# Tuning a nanobody against a trypanosomatid rhodanese domain

The binder covers a mostly helical patch, edged by loops and a strand, on a rhodanese domain-containing protein from Trypanosomatidae. This surface mixes aromatic rings with polar and charged side chains.

Target: MSLPDFTHPFNVYEAQAVVRALEAGRASGVYLLDVREEFEVKAVPPLPHALVIHFRDLHTAMRMWASSFQSKYGVRKPRKKDRILVYALNQQRAASGASYLVERGYKSAVFLNAKISEYRDSTQNELVEDL

Starting nanobody: QVQLVESGGGLVQAGGSLRLSCAASGSLSSFYSVGWYRQAPGKQRELVAVINSFGKTYYADSVEGRSTISSDNAKNTVYLQLSSLKPEDTAVYYCNADGYTLGRIGLAYYYWGQGTQVTVSS

The two are predicted to dock like this:
Amino acid sequence: MSLPDFTHPFNVYEAQAVVRALEAGRASGVYLLDVREEFEVKAVPPLPHALVIHFRDLHTAMRMWASSFQSKYGVRKPRKKDRILVYALNQQRAASGASYLVERGYKSAVFLNAKISEYRDSTQNELVEDL
Amino acid sequence: QVQLVESGGGLVQAGGSLRLSCAASGSLSSFYSVGWYRQAPGKQRELVAVINSFGKTYYADSVEGRSTISSDNAKNTVYLQLSSLKPEDTAVYYCNADGYTLGRIGLAYYYWGQGTQVTVSS
């Protein structure tokens, strides 16, 4: 399954495709970025495979040298060409995170156009098979 | 410190239109996004629309197709145009910005004003 182009705000189904690609290990150069604050992350865990950088820390994190970033966050620092899906508790904060990244040259940064709760609800819908 | 002031509310008949304004005391370039919210009596405040600094937009389902959010950077103002107004749109409307404030490194917290009342009569 190919990923959507990172050119527009993503709906929950496009975001699900990103998560599935990361699970499968087929998403080199793709990041799912959780920019929620610490108290929000403690209340509701991140989405699978999310890189967590709290909104207040985002500027500091993206100014780090790549080695320092990897040491702190456990993953390679995104390159300017990398595709980044930003999410937060709501669409406004996610849009702010994506705009910050675009301003810093990450031109394939987009945001989830849904609340995190709407994303989670979309993953709870199952096709019930007759068993 | 940047302040945001909402205006343009009022009493309007159902089916009418209003343009709400959110004027910033400083440059809009210091904001990464602006959101319009509304709060009806007895209800929780809800996000209505967002515009980011690159013009990407979001609309709540309840106003999709009846609203447009836009910015005028020369006037440091964000607008919310509402049309086909319904009594259910009656609320205090607030704008809010995510941005940078003086004396902080990185992204800063935003402020709420007193809002602007929109009342839609049937």

Every structure and binding verdict here comes from computation, not experiment. Residues are numbered sequentially along each chain, not by an antibody scheme. Each mutant is made from the running best and compared with it.

At the start, the nanobody's Tyr32 lies against target Ser96, Ser99, Tyr100 and Glu103. Its Ser33, Tyr37, Val50 and Asn96 surround target Gln92, and its Asp98 forms a salt bridge with target Arg93. Both chains have a Tyr100.

## S30K, S33A and Y100L

Binder Ser33, in CDR1, hydrogen-bonds to target Ser96 and the Gln92 backbone, while binder Ser30 and Tyr100 make no lasting contact. These changes are predicted to diminish binding sharply. The mutant cannot be placed reliably. Losing the serine hydroxyl is a plausible cause, though the other changes may contribute.

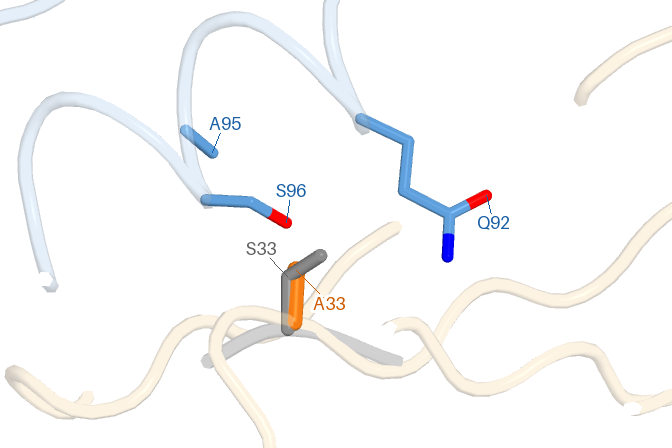
S33A laid onto the earlier pose near target Gln92, Ala95 and Ser96, with the old side chain gray, the new one orange and target residues blue. In every panel, a dashed line is a polar contact in that particular model; the discussion ignores those that don't recur across predictions.

## A108M

Binder Ala108, in CDR3, has no stable contact with the target. Methionine here is predicted to be damaging. The binding position becomes uncertain, leaving no contacts to explain why.

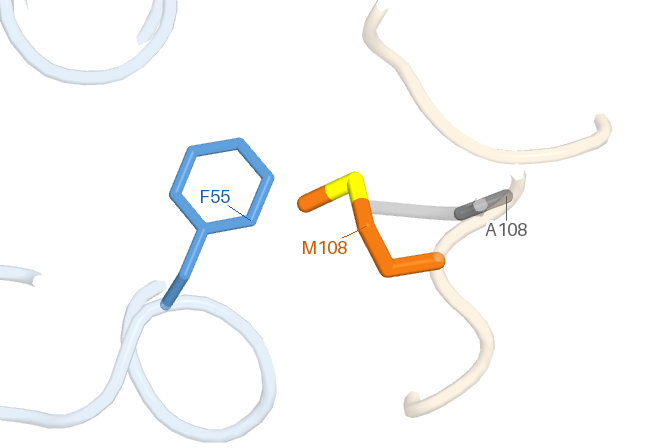
A108M laid onto the earlier pose beside target Phe55.

## K56R, I105S and L107R

Binder Lys56, in CDR2, rests on target Pro9 and hydrogen-bonds to the Thr7 backbone. In CDR3, Ile105 grazes target His59 and Leu107 has no regular partner. The trio is predicted to be tolerated, with little change in binding. In a different pose, binder Arg56 lies against target Tyr100 and forms a salt bridge with Glu103, Arg107 brushes target Phe39, and Ser105 holds no contact. The new interactions may simply offset the old, and the starting design remains the running best.

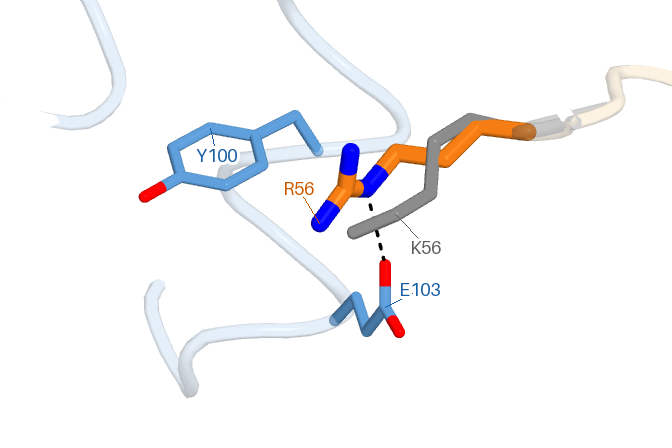
K56R near target Tyr100 and Glu103, with the old binder laid onto the new pose.

## N52L, A108M and Y110S

Binder Asn52, in CDR2, hydrogen-bonds to target Ser99, Ala108 is free of lasting contacts, and Tyr110 skims target Arg93. This combination is predicted to boost binding and becomes the running best.

The pose shifts. Binder Leu52 settles on target Ala95, Met108 lies against target Phe55, Leu58 and Tyr100, and Ser110 still only skims Arg93. Binder Tyr58 gains packing on target Pro9 and Phe111, Ser33 trades its bond to the Gln92 backbone for one to the side chain, and Phe54 leaves target Ser99 and Val102. Burying nonpolar surface probably helps, but since A108M alone was unfavorable, any benefit from methionine seems to depend on the accompanying changes.

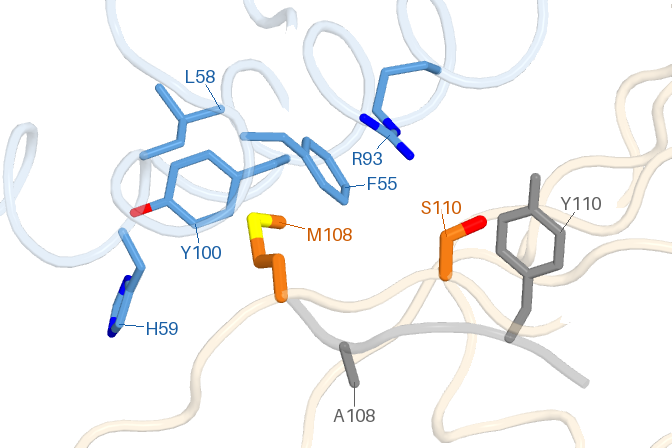
A108M and Y110S with target Phe55, Leu58, His59, Arg93 and Tyr100.

## L52N, Y100F and M108V

Binder Leu52 sits on target Ala95 and Met108 on target Phe55, Leu58 and Tyr100. The binder's own Tyr100 lightly touches target His59 and Tyr100. A large drop in binding is predicted, and no dependable pose emerges. Asparagine is polar and valine is short, so both nonpolar contacts may suffer.

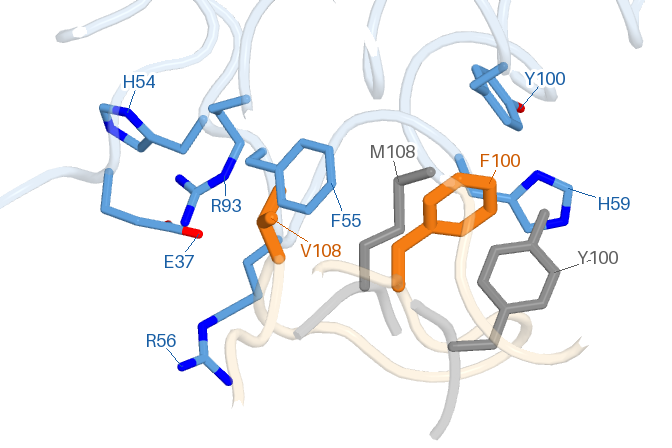
M108V and Y100F laid onto the earlier pose near target Phe55, Arg56, His59 and Tyr100.

## S33G, L52G and Y58P

Binder Ser33 bonds to target Gln92 and Ser96, Leu52 meets Ala95, and Tyr58 covers Pro9 and Phe111. Replacing them is predicted to be severely damaging. The complex has no trustworthy arrangement. Glycine removes contacting side chains and proline may distort the binder's strand, but these effects cannot be separated.

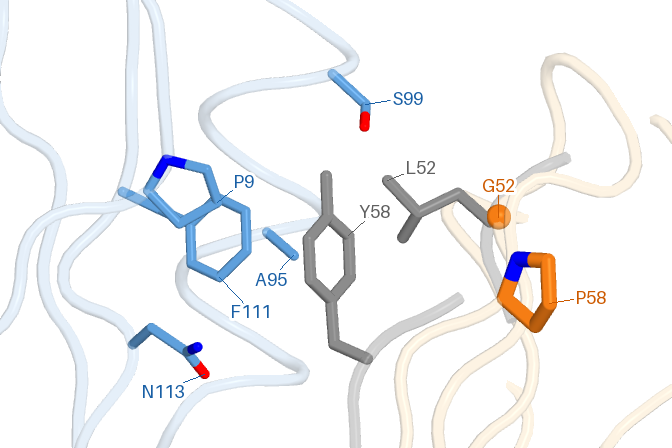
Y58P and L52G laid onto the earlier pose near target Pro9, Ala95 and Phe111.

## S33A, V34T and Y109E

Beside binder Ser33 and its bonds to target Gln92 and Ser96, Val34 just reaches Gln92. Binder Tyr109 brushes target Phe55 and Arg56. The mutant is predicted to diminish binding greatly, and its placement is unresolved. The missing hydroxyl is again a suspect, although threonine could also disturb the nanobody's core.

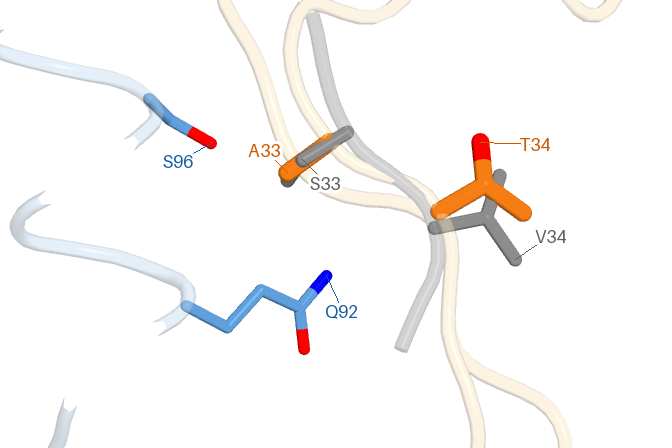
S33A and V34T laid onto the earlier pose near target Gln92 and Ser96.

## Y32F, G106N and S110R

Binder Tyr32 packs along target Ser96, Ser99, Tyr100 and Glu103, hydrogen-bonding to the last. Gly106 and Ser110 make glancing contact with target His59 and Arg93, respectively. Together the changes are predicted to be damaging. Binder Phe32 retains only target Ser96 and Tyr100, Asn106 rests on His59, and Arg110 presses against Arg93. The lost hydrogen bond and the repulsion between arginines likely outweigh the added packing.

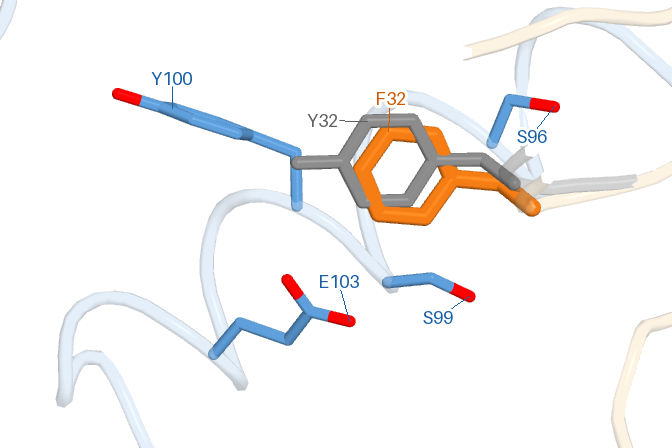
Y32F with target Ser96, Ser99, Tyr100 and Glu103.

## Y32A, N96P and Y100S

Binder Tyr32 spans the target helix from Ser96 to Glu103, Asn96 holds target Gln92 through packing and backbone and side-chain hydrogen bonds, and binder Tyr100 grazes target His59 and Tyr100. Predicted binding falls steeply. In a shifted pose, binder Ala32 scarcely reaches target Phe55 and Ser96, Pro96 keeps only the backbone bond, and Ser100 makes no lasting contact. Binder Phe54 gains target Glu103, but Met108 loses its packing, suggesting that the disruption spreads beyond the changed sites.

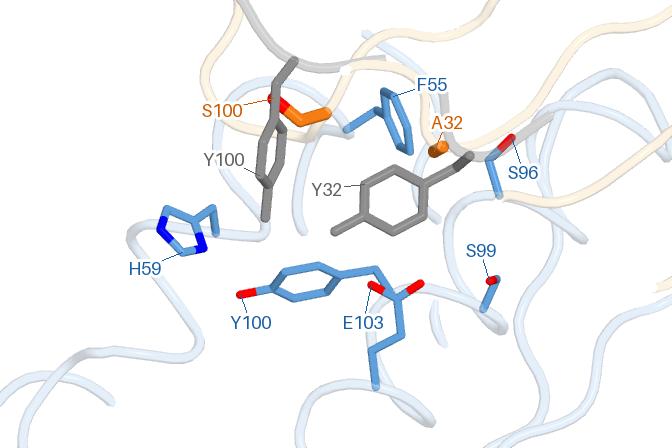
Y32A and Y100S with target Phe55, His59, Ser96, Ser99, Tyr100 and Glu103.

## S33A, L107R and M108F

Binder Ser33 bonds to target Gln92 and Ser96, Leu107 skims target Arg56, and Met108 nestles against Phe55, Leu58 and Tyr100. This set is predicted to be highly damaging, with no reliable pose. Besides the lost hydroxyl, a positive charge near target Arg56 or a rigid ring replacing flexible methionine could be responsible.

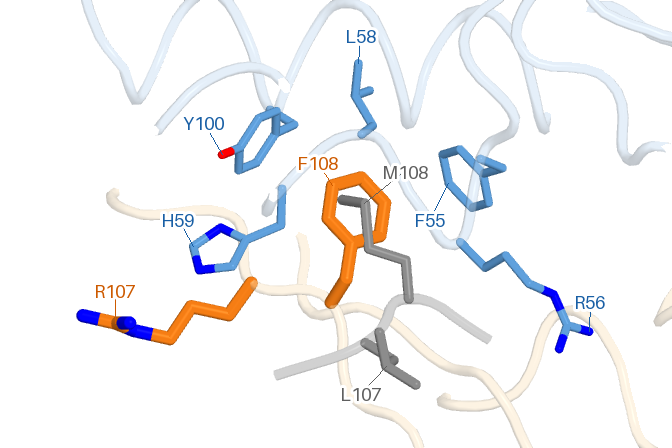
M108F and L107R with target Phe55, Arg56, Leu58, His59 and Tyr100.

## Y32G, S33D and Y109L

Binder Tyr32 and Ser33 together engage the target helix from Gln92 to Glu103, while Tyr109 lightly meets Phe55 and Arg56. The changes are predicted to diminish binding markedly. The pose is uncertain. Glycine gives up the ring's packing, and aspartate may fit poorly where serine could donate a hydrogen bond.

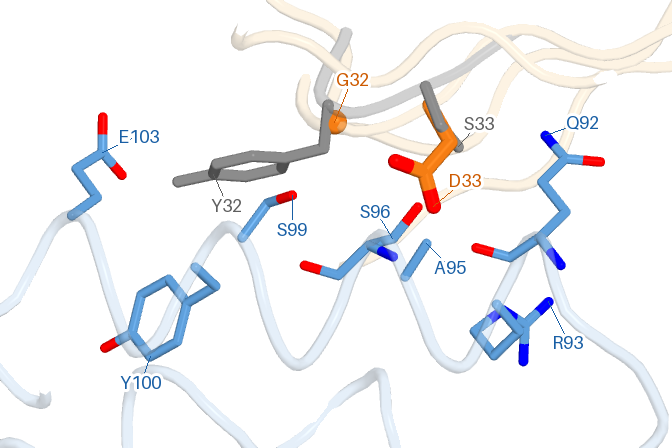
Y32G and S33D laid onto the earlier pose near target Gln92, Ser96, Tyr100 and Glu103.

## Y32Q, G35Y and Y109R

Binder Tyr32 lies along the target helix and bonds to Glu103, Gly35 sits at the edge of target Gln92, and Tyr109 grazes Phe55 and Arg56. The result is predicted to be very damaging, and no convincing complex forms. Glutamine lacks the flat ring, tyrosine may crowd Gln92, and arginine may repel target Arg56.

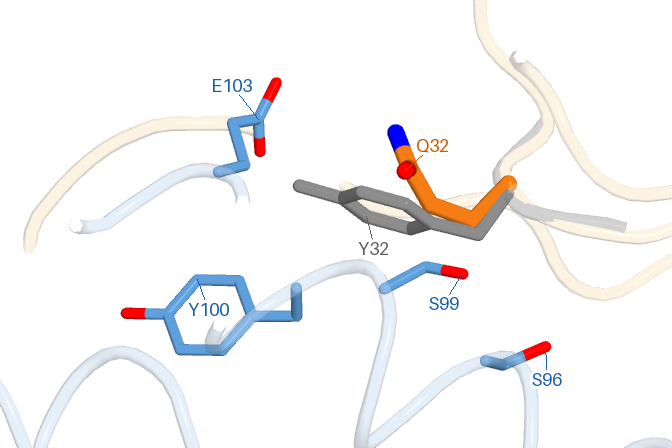
Y32Q laid onto the earlier pose near target Ser96, Ser99, Tyr100 and Glu103.

## L52N

Binder Leu52 rests on target Ala95. Restoring the original asparagine is predicted to diminish binding drastically, leaving the pose in doubt. This single change shows that leucine matters in the running best, probably because it suits alanine's methyl group. Asparagine did bond to target Ser99 in the starting design, so the preference may depend on the shifted pose.

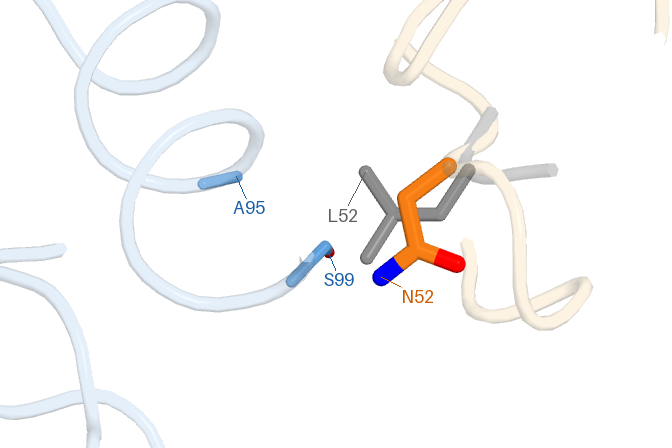
L52N laid onto the earlier pose near target Ala95 and Ser99.

## S33N, D98F and Y100F

Binder Ser33 bonds to target Gln92 and Ser96. Asp98 pairs with target Arg93, bonds to Ser96 and packs on Phe55, while binder Tyr100 brushes target His59 and Tyr100. A heavy loss of binding is predicted, without a credible pose. Phenylalanine cannot form the salt bridge, and asparagine may be too large for serine's place.

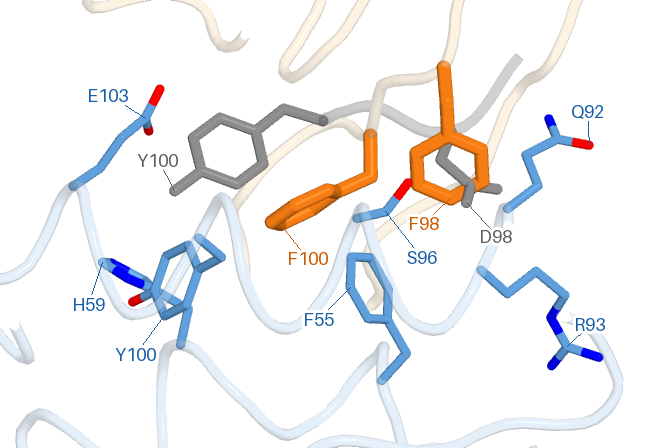
D98F and Y100F with target Phe55, His59, Arg93, Ser96 and Tyr100.

## Y100L

Binder Tyr100 makes only faint contact with target His59 and Tyr100. Leucine is predicted to be advantageous, and this mutant becomes the running best. Leu100 has no stable target contact, and binder Met108 loses its packing on target Leu58, so these contacts do not explain the gain. Y100L also appeared in the first mutant, a reminder that a group's outcome need not apply to each member.

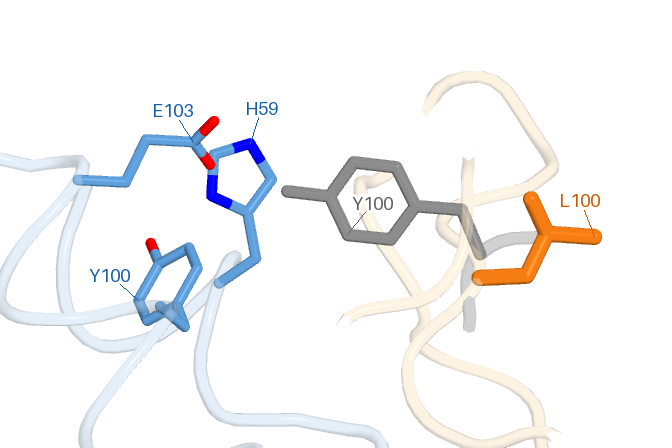
Y100L with target His59, Tyr100 and Glu103.

## S33A, R104G and Y109Q

Binder Ser33 bonds to target Gln92 and Ser96, whereas Arg104 and Tyr109 have no lasting contacts in the running best. The mutant is predicted to be strongly damaging. Binder Ala33 packs on target Ala95, Gly104 grazes His59, and Gln109 grazes Arg93. Binder Tyr32, Leu52 and Ser53 gain contacts with target Ser99, but Tyr32 loses its bond to Glu103. The new contacts apparently fail to replace the lost hydrogen bonds.

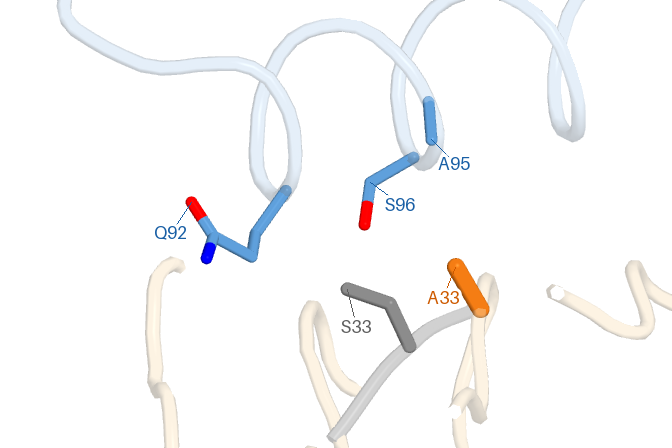
S33A with target Gln92, Ala95 and Ser96.

## The final design

The overall best carries N52L, Y100L, A108M and Y110S. It has a confidently modelled interface and is predicted to bind far better than the starting design.

Final nanobody: QVQLVESGGGLVQAGGSLRLSCAASGSLSSFYSVGWYRQAPGKQRELVAVILSFGKTYYADSVEGRSTISSDNAKNTVYLQLSSLKPEDTAVYYCNADGLTLGRIGLMYSYWGQGTQVTVSS

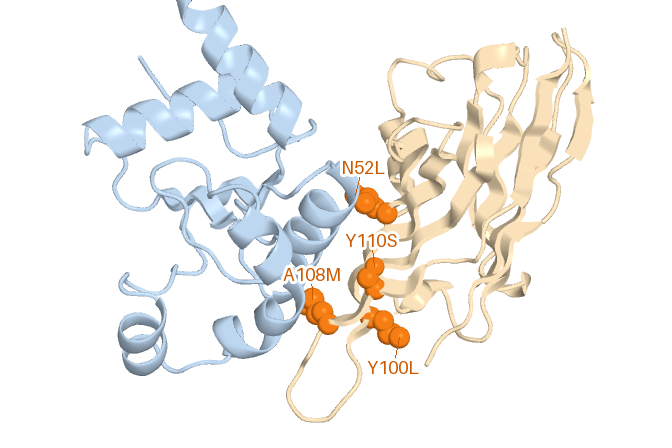
The final complex, with the target pale blue, the binder pale orange and side chains that differ from the start as orange spheres.

## What this target wants

The predictions favor a polar center. Binder Ser33, Tyr37 and Asn96 hydrogen-bond to target Gln92, while Asp98 supplies a negative charge for Arg93 and joins Ser33 in bonding to Ser96. Binder Tyr32 provides a ring for the helix and a hydroxyl for Glu103. Every mutant replacing Tyr32 or Ser33 fares worse, although neither was changed alone.

Around this center, the models favor nonpolar packing: binder Leu47 on target Gln91, Val50 on Gln92, Leu52 on Ala95, and Tyr58 on Pro9 and Phe111. Alongside Leu52 and Ser110, flexible Met108 covers target Phe55, Arg56, His59 and Tyr100 and forms a backbone hydrogen bond with Arg56. At binder position 100, leucine is preferred to tyrosine for unclear reasons.

The predictions argue most directly against returning to asparagine at binder position 52 or adding Met108 alone. More tentatively, they discourage removing the hydroxyls at 32 and 33, losing the acid at 98, or placing positive charge beside target Arg93.